# Fitting a minibinder to 5-formyltetrahydrofolate cyclo-ligase

Let's begin with a phenylalanine. It sits in a loop of our target, 5-formyltetrahydrofolate cyclo-ligase from Clostridium, and side chains from two helices of a 94-residue minibinder gather around it.

Here is the target sequence, which may be one domain of the protein: MDLLSKTTFRKLVLEKRDAVAMDTRKKWDEEVFKRIIHNEFYINSNIIFTFVSFGSEVNTHQIINLALNDNKIIYVPKIKSKEKGIEIFRINSLSDLRPGYFDILEPSENCSAADSRDIDLILMPGVAFDRQGGRLGYGAGFYDRFLTKMSKKVSKIALAYQLQVVNSVPMESSDVRIDGIITNEELITIN

And here is the starting binder: SEEEEEFRKKLLKFLEELKELLKDDDDSFVEDAYIHIRRLIREFSAKMPKDKKLRKKLNELKDLLMEMFEKEDTEEEKKKLDKVVDETEELLKE

Predicted complex (target, then binder):
């Protein structure tokens, strides 16, 4: 039996995701978008904490725009430091985002800090996911630490391409499991 | 070409930002840097597919950033990154 380290596993999955042709990625983003807007967790949510997609991640920008136009409240992350982790901020428009280091969009200084106790739905990023709710992040553990501090259970739905769904994700005790996965091919509900 | 020159500017900006952040004791930048270098490699492959020396340097940056993810002490990796950043800047002058 051949066991992969988290680092090696991340590299393999990310290489596959990065290799996807741009036209194929656009089609897959449209399929994810269609699935999320008809999903009951999305429809019934009022306050959504979501990642702002970058690089080869599933595109969240259309979802953010739709949610704002539907009068939903959107919170987005800003990484403050390795020690402080993620803080969350309310945005009212994608134009509230400004490029930070490496052109990664983050909430501008004028955005209001938000309270995690209000969140109805979390749209989760990650590198790999399994059907038991395992999630492999980029490695710094920012989301796992943020989620561990939340006192109330909130639905955690990953947005991913199907190639990111694997048989089993290596999990440690500190890793937080998710509640569902929306891909370009299916909705996976984890019970 | 105009596309190649635009990419060179993006890469120089990335290298400058990385050098600035490498002076910091806080490694919170590493995840964002890793995401960005992977984007640059995709763009590079489309725009400058024949430049093998630059491709090798971009991959070295990516691999070093990956090595830093879960480490408590990244001092050795930071020194290697600083060196590879300097080498990549020199290639861009050619």
């Amino acid at each position: 039996m051949d066991l992969l380290s988290k680092t090696t596993f991340r590299k393999l999955v990310l290489e596959k995701r990065d290799a996807v042709a741009m036209d194929t990625r656009k089609k897959w983003d449209e399929e994810v978008f269609k699935r999320i807007i008809h999903n009951e967790f999305y429809i019934n949510s009022n306050i959504i904490f979501t990642f702002v997609s970058f690089g080869s991640e599933v595109n969240t920008h259309q979802i953010i725009n739709l949610a704002l136009n539907d009068n939903k409240i959107i919170y987005v992350p800003k990484i403050k430091s390795k020690e402080k982790g993620i803080e969350i901020f309310r945005i009212n428009s994608l134009s509230d985002l400004r490029p930070g280091y490496f052109d990664i969009l983050e909430p501008s200084e004028n955005c209001s800090a938000a309270d995690s106790r209000d969140i109805d739905l979390i749209l989760m990023p990650g590198v790999a996911f399994d059907r038991q709710g395992g999630r492999l992040g980029y490695g710094a553990g920012f989301y796992d630490r943020f989620l561990t501090k939340m006192s109330k259970k909130v639905s955690k739905i990953a947005l991913a391409y199907q190639l990111q769904v694997v048989n089993s994700v290596p999990m440690e005790s500190s890793d937080v499991r998710i509640d569902g996965i929306i891909t370009n091919e299916e909705l996976i509900t984890i019970n | 070409s105009e596309e190649e020159e635009e990419f060179r500017k993006k890469l120089l900006k990335f290298l400058e930002e990385l050098k600035e952040l490498l002076k910091d004791d806080d490694d919170s930048f590493v995840e964002d840097a890793y995401i960005h270098i992977r984007r640059l490699i995709r763009e590079f492959s489309a725009k400058m597919p024949k430049d093998k020396k630059l491709r090798k340097k971009l991959n070295e940056l990516k691999d070093l950033l990956m090595e830093m993810f879960e480490k408590e002490d990244t001092e050795e990796e930071k020194k290697k990154l600083d060196k590879v950043v300097d080498e990549t800047e020199e290639l861009l002058k050619e």

That phenylalanine is target Phe102. The binder's first helix lies against it and its neighbor Tyr101. The second helix meets it too, and also reaches target Phe54, Tyr138, Leu14 and Asp18. Every structure here is computed, and every effect comes from a calculated assessment of the interface, with nothing measured.

Each trial makes substitutions in the best binder so far, which we'll call the template.

## The loops around target Ser81 and Tyr138

We start with S28Y and E70D, both in binder loops. Ser28 touches target Ser81 and Lys82, while Glu70 touches target Gly139 and forms a salt bridge with Arg10. The pair is predicted to be favorable for binding, and becomes the template.

Tyr28 spreads along target Ile79, Lys80 and Ser81, and nearby binder Asp27 gains a salt bridge to target Lys82. Asp70 leaves Gly139 but keeps its own bridge. The ring plausibly covers surface that serine cannot reach, though we can't divide the credit.

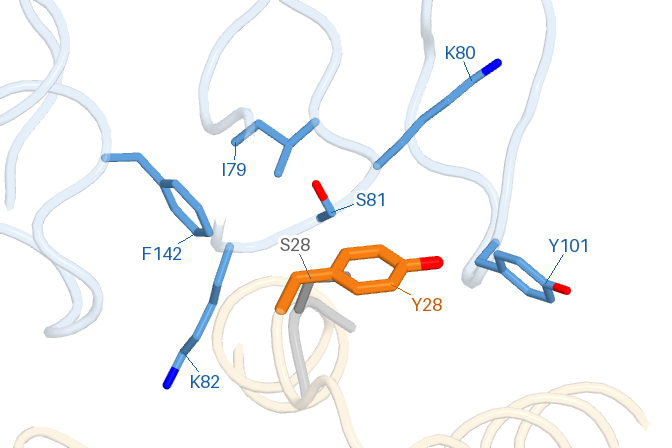
S28Y beside target Ile79, Lys80, Ser81 and Lys82, with the old side chain gray, the new one orange and target residues blue. Dashes in these pictures mark polar contacts in a single prediction; the text follows the consensus of the predictions, so the two can differ.

Next we look at D26K, E31V and M66D. Asp26 hydrogen-bonds to the backbone of target Lys82. Glu31 does likewise with target Gly139 and Ala140, and touches Tyr138 and Phe142. Met66 rests against target Thr7 and Lys11. The predicted call is greatly reduced binding, so the template stays.

Lys26 has no steady partner, Val31 keeps only Tyr138, and Asp66 leaves Thr7 while forming a salt bridge with Lys11. Placing a positive charge near target Lys82 may hurt, but any of the three could contribute.

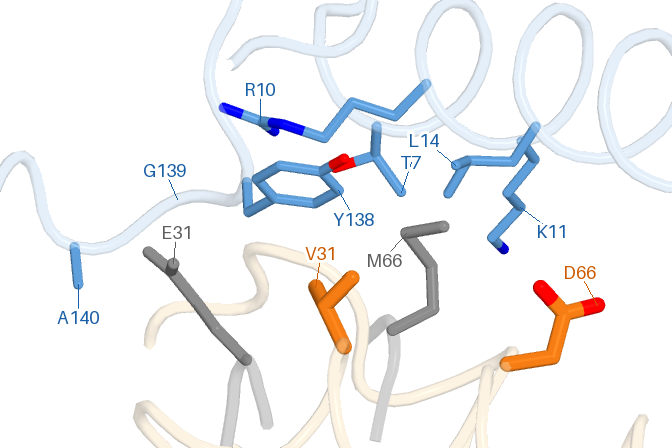
E31V and M66D with target Thr7, Lys11, Tyr138, Gly139 and Ala140.

Now take E17D with E31P. Glu17, in the first helix, touches target Tyr101 and Phe102 and hydrogen-bonds to the latter's backbone. Glu31, early in the second helix, holds the target's Tyr138 loop. Our calculations indicate that the pair is about neutral toward complex formation, and it isn't kept.

Asp17 preserves the glutamate's contacts, though binder Lys13 loses its salt bridge to target Asp103. Pro31 only grazes the loop, which suggests that the hydrogen bonds of Glu31 are dispensable.

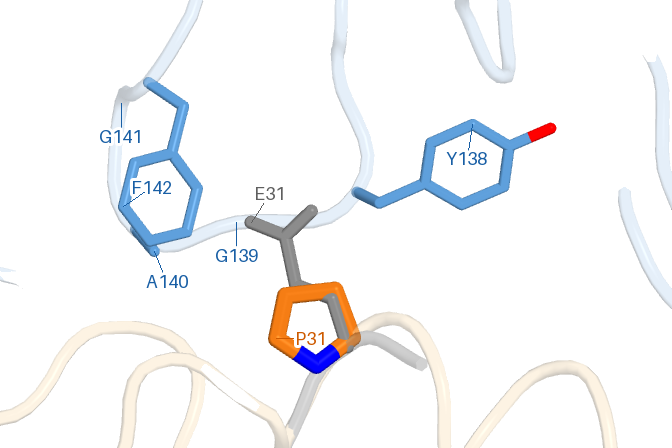
E31P beside the target stretch from Tyr138 to Phe142.

## Target Phe102 and the length of the second helix

The binder is now altered by L21I and H36N. Leu21 touches both target Tyr101 and Phe102, and His36 touches Phe102 and hydrogen-bonds to its backbone. The modelled grip loosens, and we keep the template.

Asn36 reproduces the histidine's contacts, but Ile21 reaches only Phe102. Isoleucine branches closer to the backbone than leucine, so it may be the wrong shape to span both rings, although this trial doesn't isolate it.

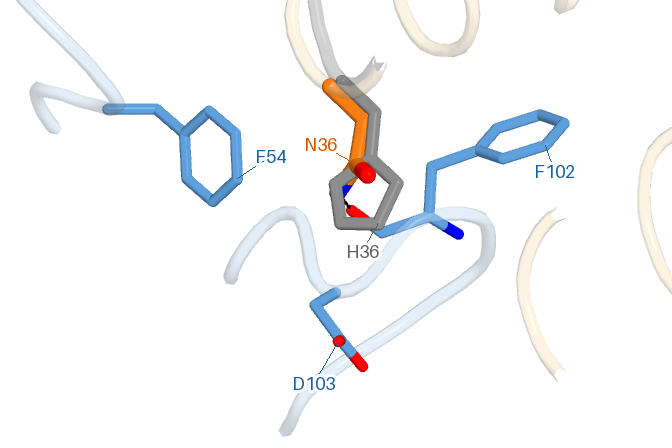
H36N with target Phe54, Phe102 and Asp103.

E31P returns, this time with D82I. Glu31 still holds the target's Tyr138 loop, while Asp82, in the fourth helix, has no steady target contact. The combination is computed to be favorable for binding, and both substitutions enter the template.

Pro31 just brushes target Tyr138 and Gly139, Ile82 finds no partner, and binder Phe29 gains contact with target Phe102. Proline often suits the start of a helix, but it brought no gain alongside E17D, and the contacts don't clearly explain the difference.

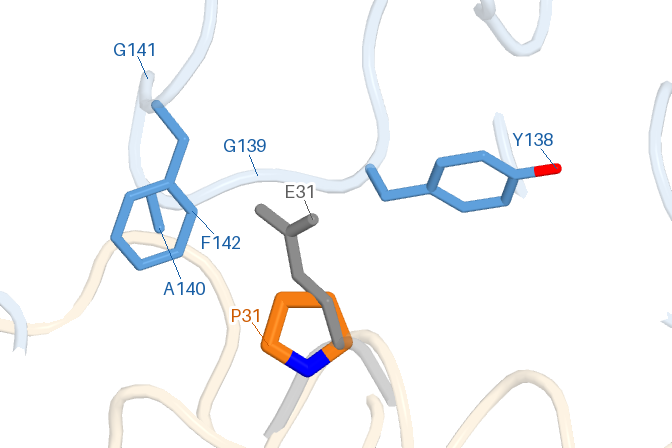
E31P with target Tyr138, Gly139, Ala140 and Phe142.

Consider E17M and R38M. Glu17 has its hydrogen bond to the backbone of target Phe102. Arg38, in the second helix, touches target Leu14 and pairs with Asp18, close to the like charge of Arg17. The prediction here is much weaker binding, and we discard the pair.

Both methionines still touch the target, but the hydrogen bond and salt bridge vanish, and binder Leu18 loses target Phe102. Nonpolar contact probably can't replace one or both of those polar interactions.

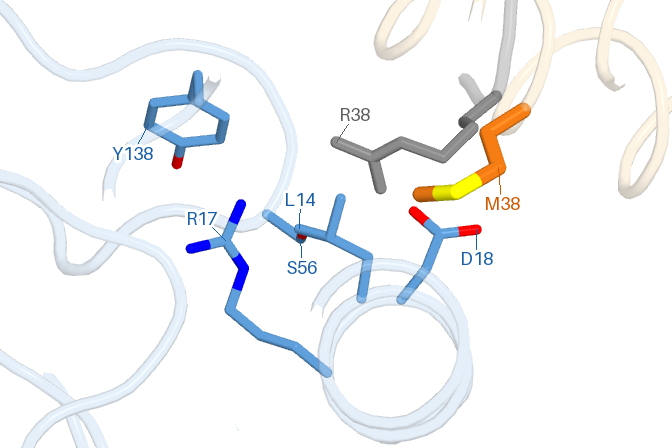
R38M among target Leu14, Arg17 and Asp18.

Farther along the second helix comes K47I, at a lysine with no steady target contact. The calculations find it essentially neutral toward complex formation, so Lys47 stays. Isoleucine makes no lasting contact either, presumably because this position lies outside the interface.

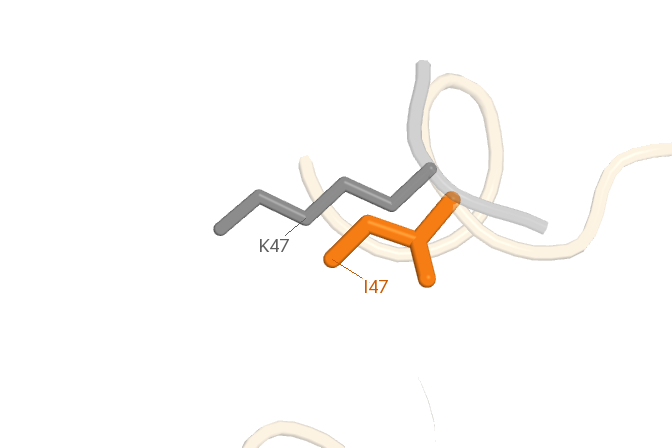
K47I, with no target residue near enough to be drawn.

## The third helix at target Arg10 and Tyr138

Here we alter the binder by F29K and F69Y. Phe29 touches target Phe102, and Phe69, in the third helix, lies against target Arg10 and Tyr138. The predicted grip loosens sharply, and neither is kept.

Lys29 shifts to target Tyr101, and binder Asp26 loses its hold on target Ser81 and Lys82. Tyr69 retains its neighbors and even adds a hydrogen bond to the Tyr138 backbone. A charge beside the aromatic patch could be the trouble, as could extra bulk at binder position 69.

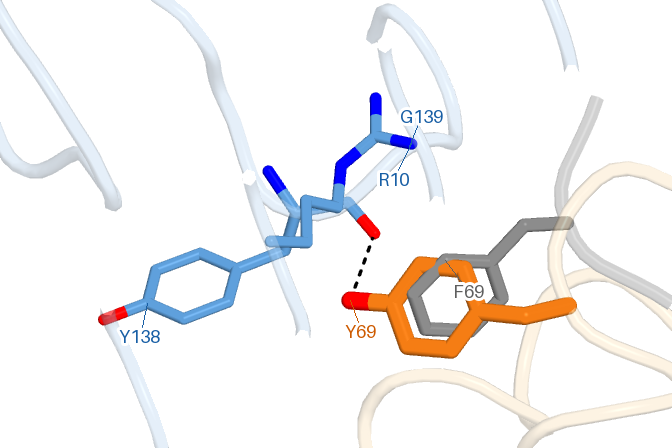
F69Y beside target Arg10, Tyr138 and Gly139.

Then comes F69V alone, replacing that same ring against target Arg10 and Tyr138. It is predicted to favor binding, and we carry it forward.

Val69 makes only glancing contact, while binder Pro31 now settles against target Tyr138 and Gly139. With a single substitution, the credit is clear. My inference is that a large ring crowds this loop, and a smaller side chain lets the second helix seat better.

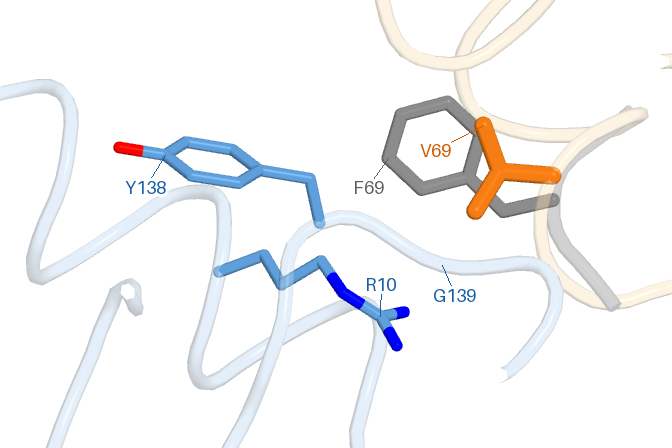
F69V beside target Arg10, Tyr138 and Gly139.

## The aromatic surface from target Tyr101 to Phe54

We turn to K9R, L21V and I35V. Lys9, in the first helix, has no steady partner. Leu21 spans target Tyr101 and Phe102, and Ile35 spans target Phe54 and Tyr138. The predicted call is a large loss of binding, so the template stands.

Arg9 stays unengaged and Val35 keeps both partners, but Val21 loses Phe102, as does binder Asp32. That makes the shorter side chain at position 21 a suspect.

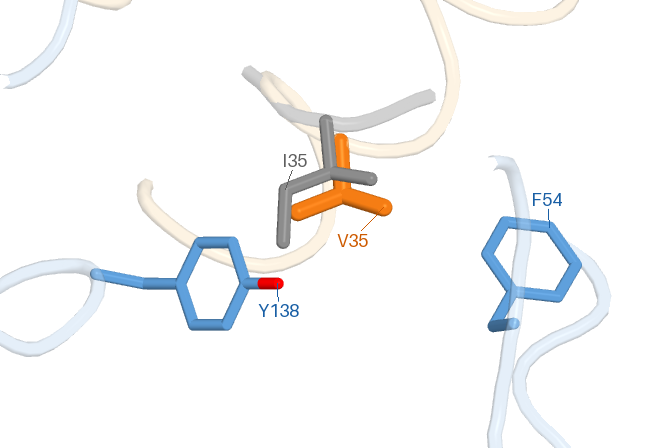
I35V with target Phe54 and Tyr138.

What about I35V with E17D? Ile35 touches the same two rings, while Glu17 touches target Tyr101 and bonds to the Phe102 backbone. Our calculations show little effect on complex formation, and the pair is set aside.

Asp17 keeps the hydrogen bond and touches both Tyr101 and Phe102, while Val35 retains only Tyr138. Valine seems tolerable here, so it is unlikely to explain the previous loss alone.

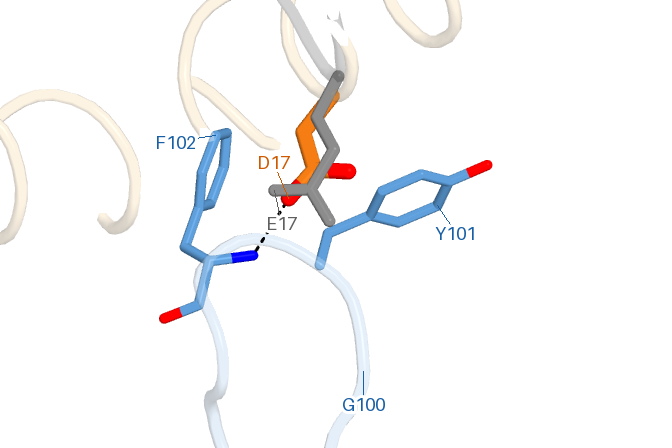
E17D beside target Gly100, Tyr101 and Phe102.

Now the binder receives only L21V, at the leucine spanning target Tyr101 and Phe102. Its modelled grip is loosened, and Leu21 remains.

Val21 reaches only Tyr101, and binder Asp32 again loses Phe102. Isoleucine kept one ring and valine keeps the other, so leucine's advantage is probably that it reaches both. The loss is smaller than with K9R and I35V added, a difference the contacts don't readily explain.

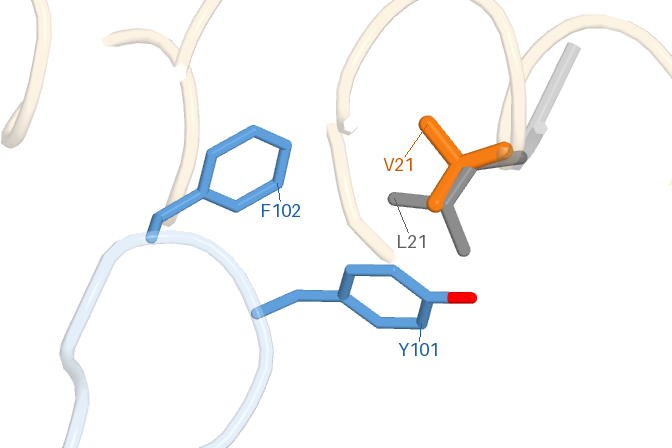
L21V with target Tyr101 and Phe102.

Our next trial combines I35V, H36V and M66E. Ile35 meets target Phe54 and Tyr138, His36 touches and hydrogen-bonds to target Phe102, and Met66 touches target Thr7. The set is predicted to be favorable for binding, and becomes the template.

All three keep those neighbors, although Val36 cannot make the hydrogen bond. Binder Arg39 leaves target Phe54 for a salt bridge with Asp18, near the like charge of Arg25, and binder Arg38 bonds to the backbone of target Lys11. Smaller side chains may let the second helix resettle, but no single substitution can claim the gain.

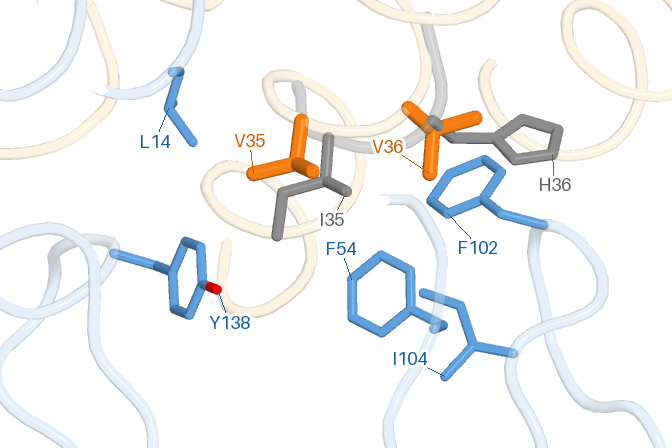
I35V and H36V among target Phe54, Phe102, Ile104 and Tyr138.

## The first helix and the polar rim

Let's look at E17D and E20D. Glu17 touches target Tyr101 and Phe102, with its usual backbone bond, and Glu20 hydrogen-bonds to target Tyr101. The predicted call is no real change in binding, and we keep the glutamates.

Both aspartates preserve the hydrogen bonds, while binder Lys13 loses target Asp103. Apparently a shorter acid can do the same job at each position.

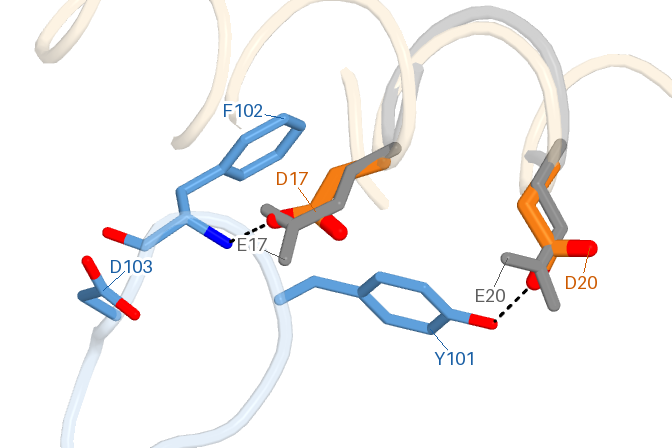
E17D and E20D beside target Tyr101, Phe102 and Asp103.

Take F14L, L18I and D70E together. Binder Phe14 and Leu18 both touch target Phe102. Asp70 touches target Leu3, pairs with Arg10 and bonds to the Ala140 backbone. The calculations indicate that this strongly disfavors complex formation, so it is dropped.

The binder's new Leu14 and Ile18 still reach Phe102, and Glu70 loses only the Ala140 bond. Elsewhere, binder Tyr28 and Pro31 shed some contact. The longer acid may fit poorly, or the reshaped first helix may shift the binder; we can't separate the two.

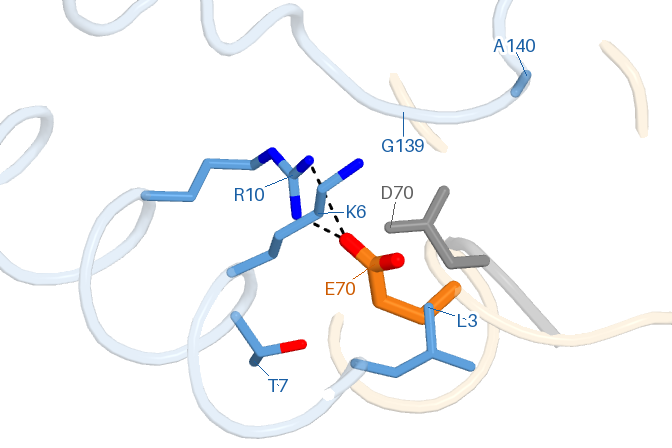
D70E with target Leu3, Arg10, Gly139 and Ala140.

We alter the binder by E17D, R39G and D51N. Glu17 holds target Tyr101 and Phe102, Arg39 pairs with target Asp18 and touches Gly55 and Ser56, and Asp51, in a binder loop, has no steady partner. The computed grip stays about as it was, and the template is unchanged.

Asp17 keeps its contacts, while Gly39 and Asn51 make no steady ones. Binder Val36 gains target Phe54 and Ile104. That, or relief of repulsion from target Arg25, may offset the lost salt bridge.

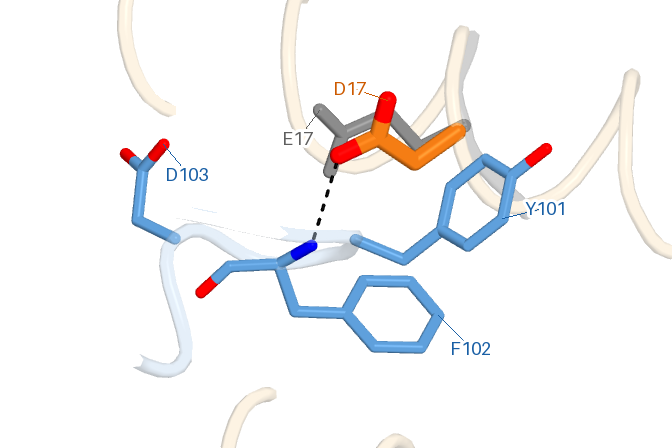
E17D with target Tyr101, Phe102 and Asp103.

Now E17D and E20D come with D32Q. The glutamates hydrogen-bond to target Phe102 and Tyr101, and Asp32, in the second helix, touches target Ile104. The set is predicted to be about neutral for binding, and isn't adopted.

The hydrogen bonds persist and Gln32 still touches Ile104, suggesting that this contact doesn't need a negative charge.

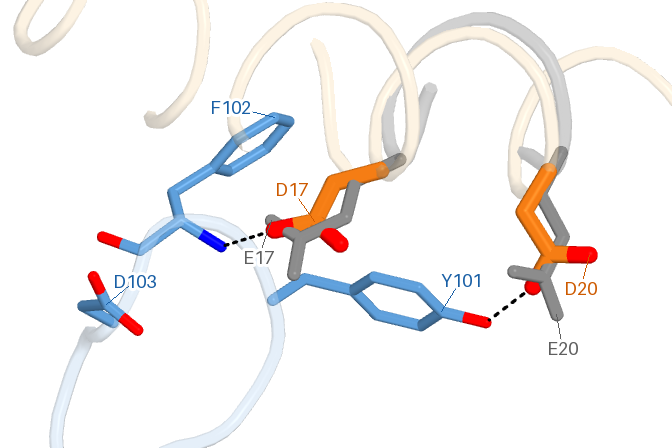
E17D and E20D with target Tyr101, Phe102 and Asp103.

## The whole interface

The best design carries S28Y, E31P, I35V, H36V, M66E, F69V, E70D and D82I. It is predicted to bind far better than the starting design, with a confidently modelled interface.

Here is its sequence: SEEEEEFRKKLLKFLEELKELLKDDDDYFVPDAYVVIRRLIREFSAKMPKDKKLRKKLNELKDLLEEMVDKEDTEEEKKKLIKVVDETEELLKE

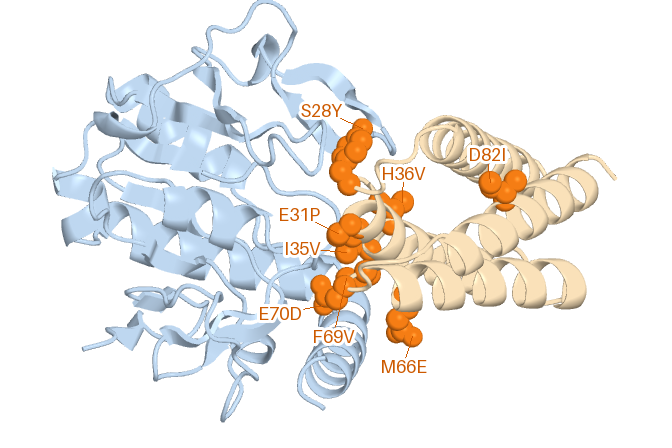
The final complex, with the target pale blue, the binder pale orange and side chains that differ from the start as orange spheres.

So what does this target want? The predictions favor a nonpolar cradle for its Phe102, built from binder Phe14, Leu18, Leu21, Ala33 and Val36. The evidence is clearest for Leu21, which also reaches target Tyr101. Beside the cradle, they favor an acid of either length at binder position 17, bonding to the Phe102 backbone.

Around target Tyr138, they favor compact binder side chains: valine at 69 and, on evidence from combined substitutions, Pro31 and Val35. At the edges, also on shared evidence, they favor binder Tyr28 and Asp26 along the target's Ser81 loop, Asp70 facing target Arg10, and Arg38 against the helix bearing target Leu14. Binder positions 20, 32, 39, 47 and 51 tolerate the substitutions tried.

The predictions argue against valine, and perhaps isoleucine, at binder position 21, and against a bulky ring at 69. They also advise caution with lysine at 26 or 29 and methionine at 17 or 38, each of which appears only in a combination with much weaker predicted binding.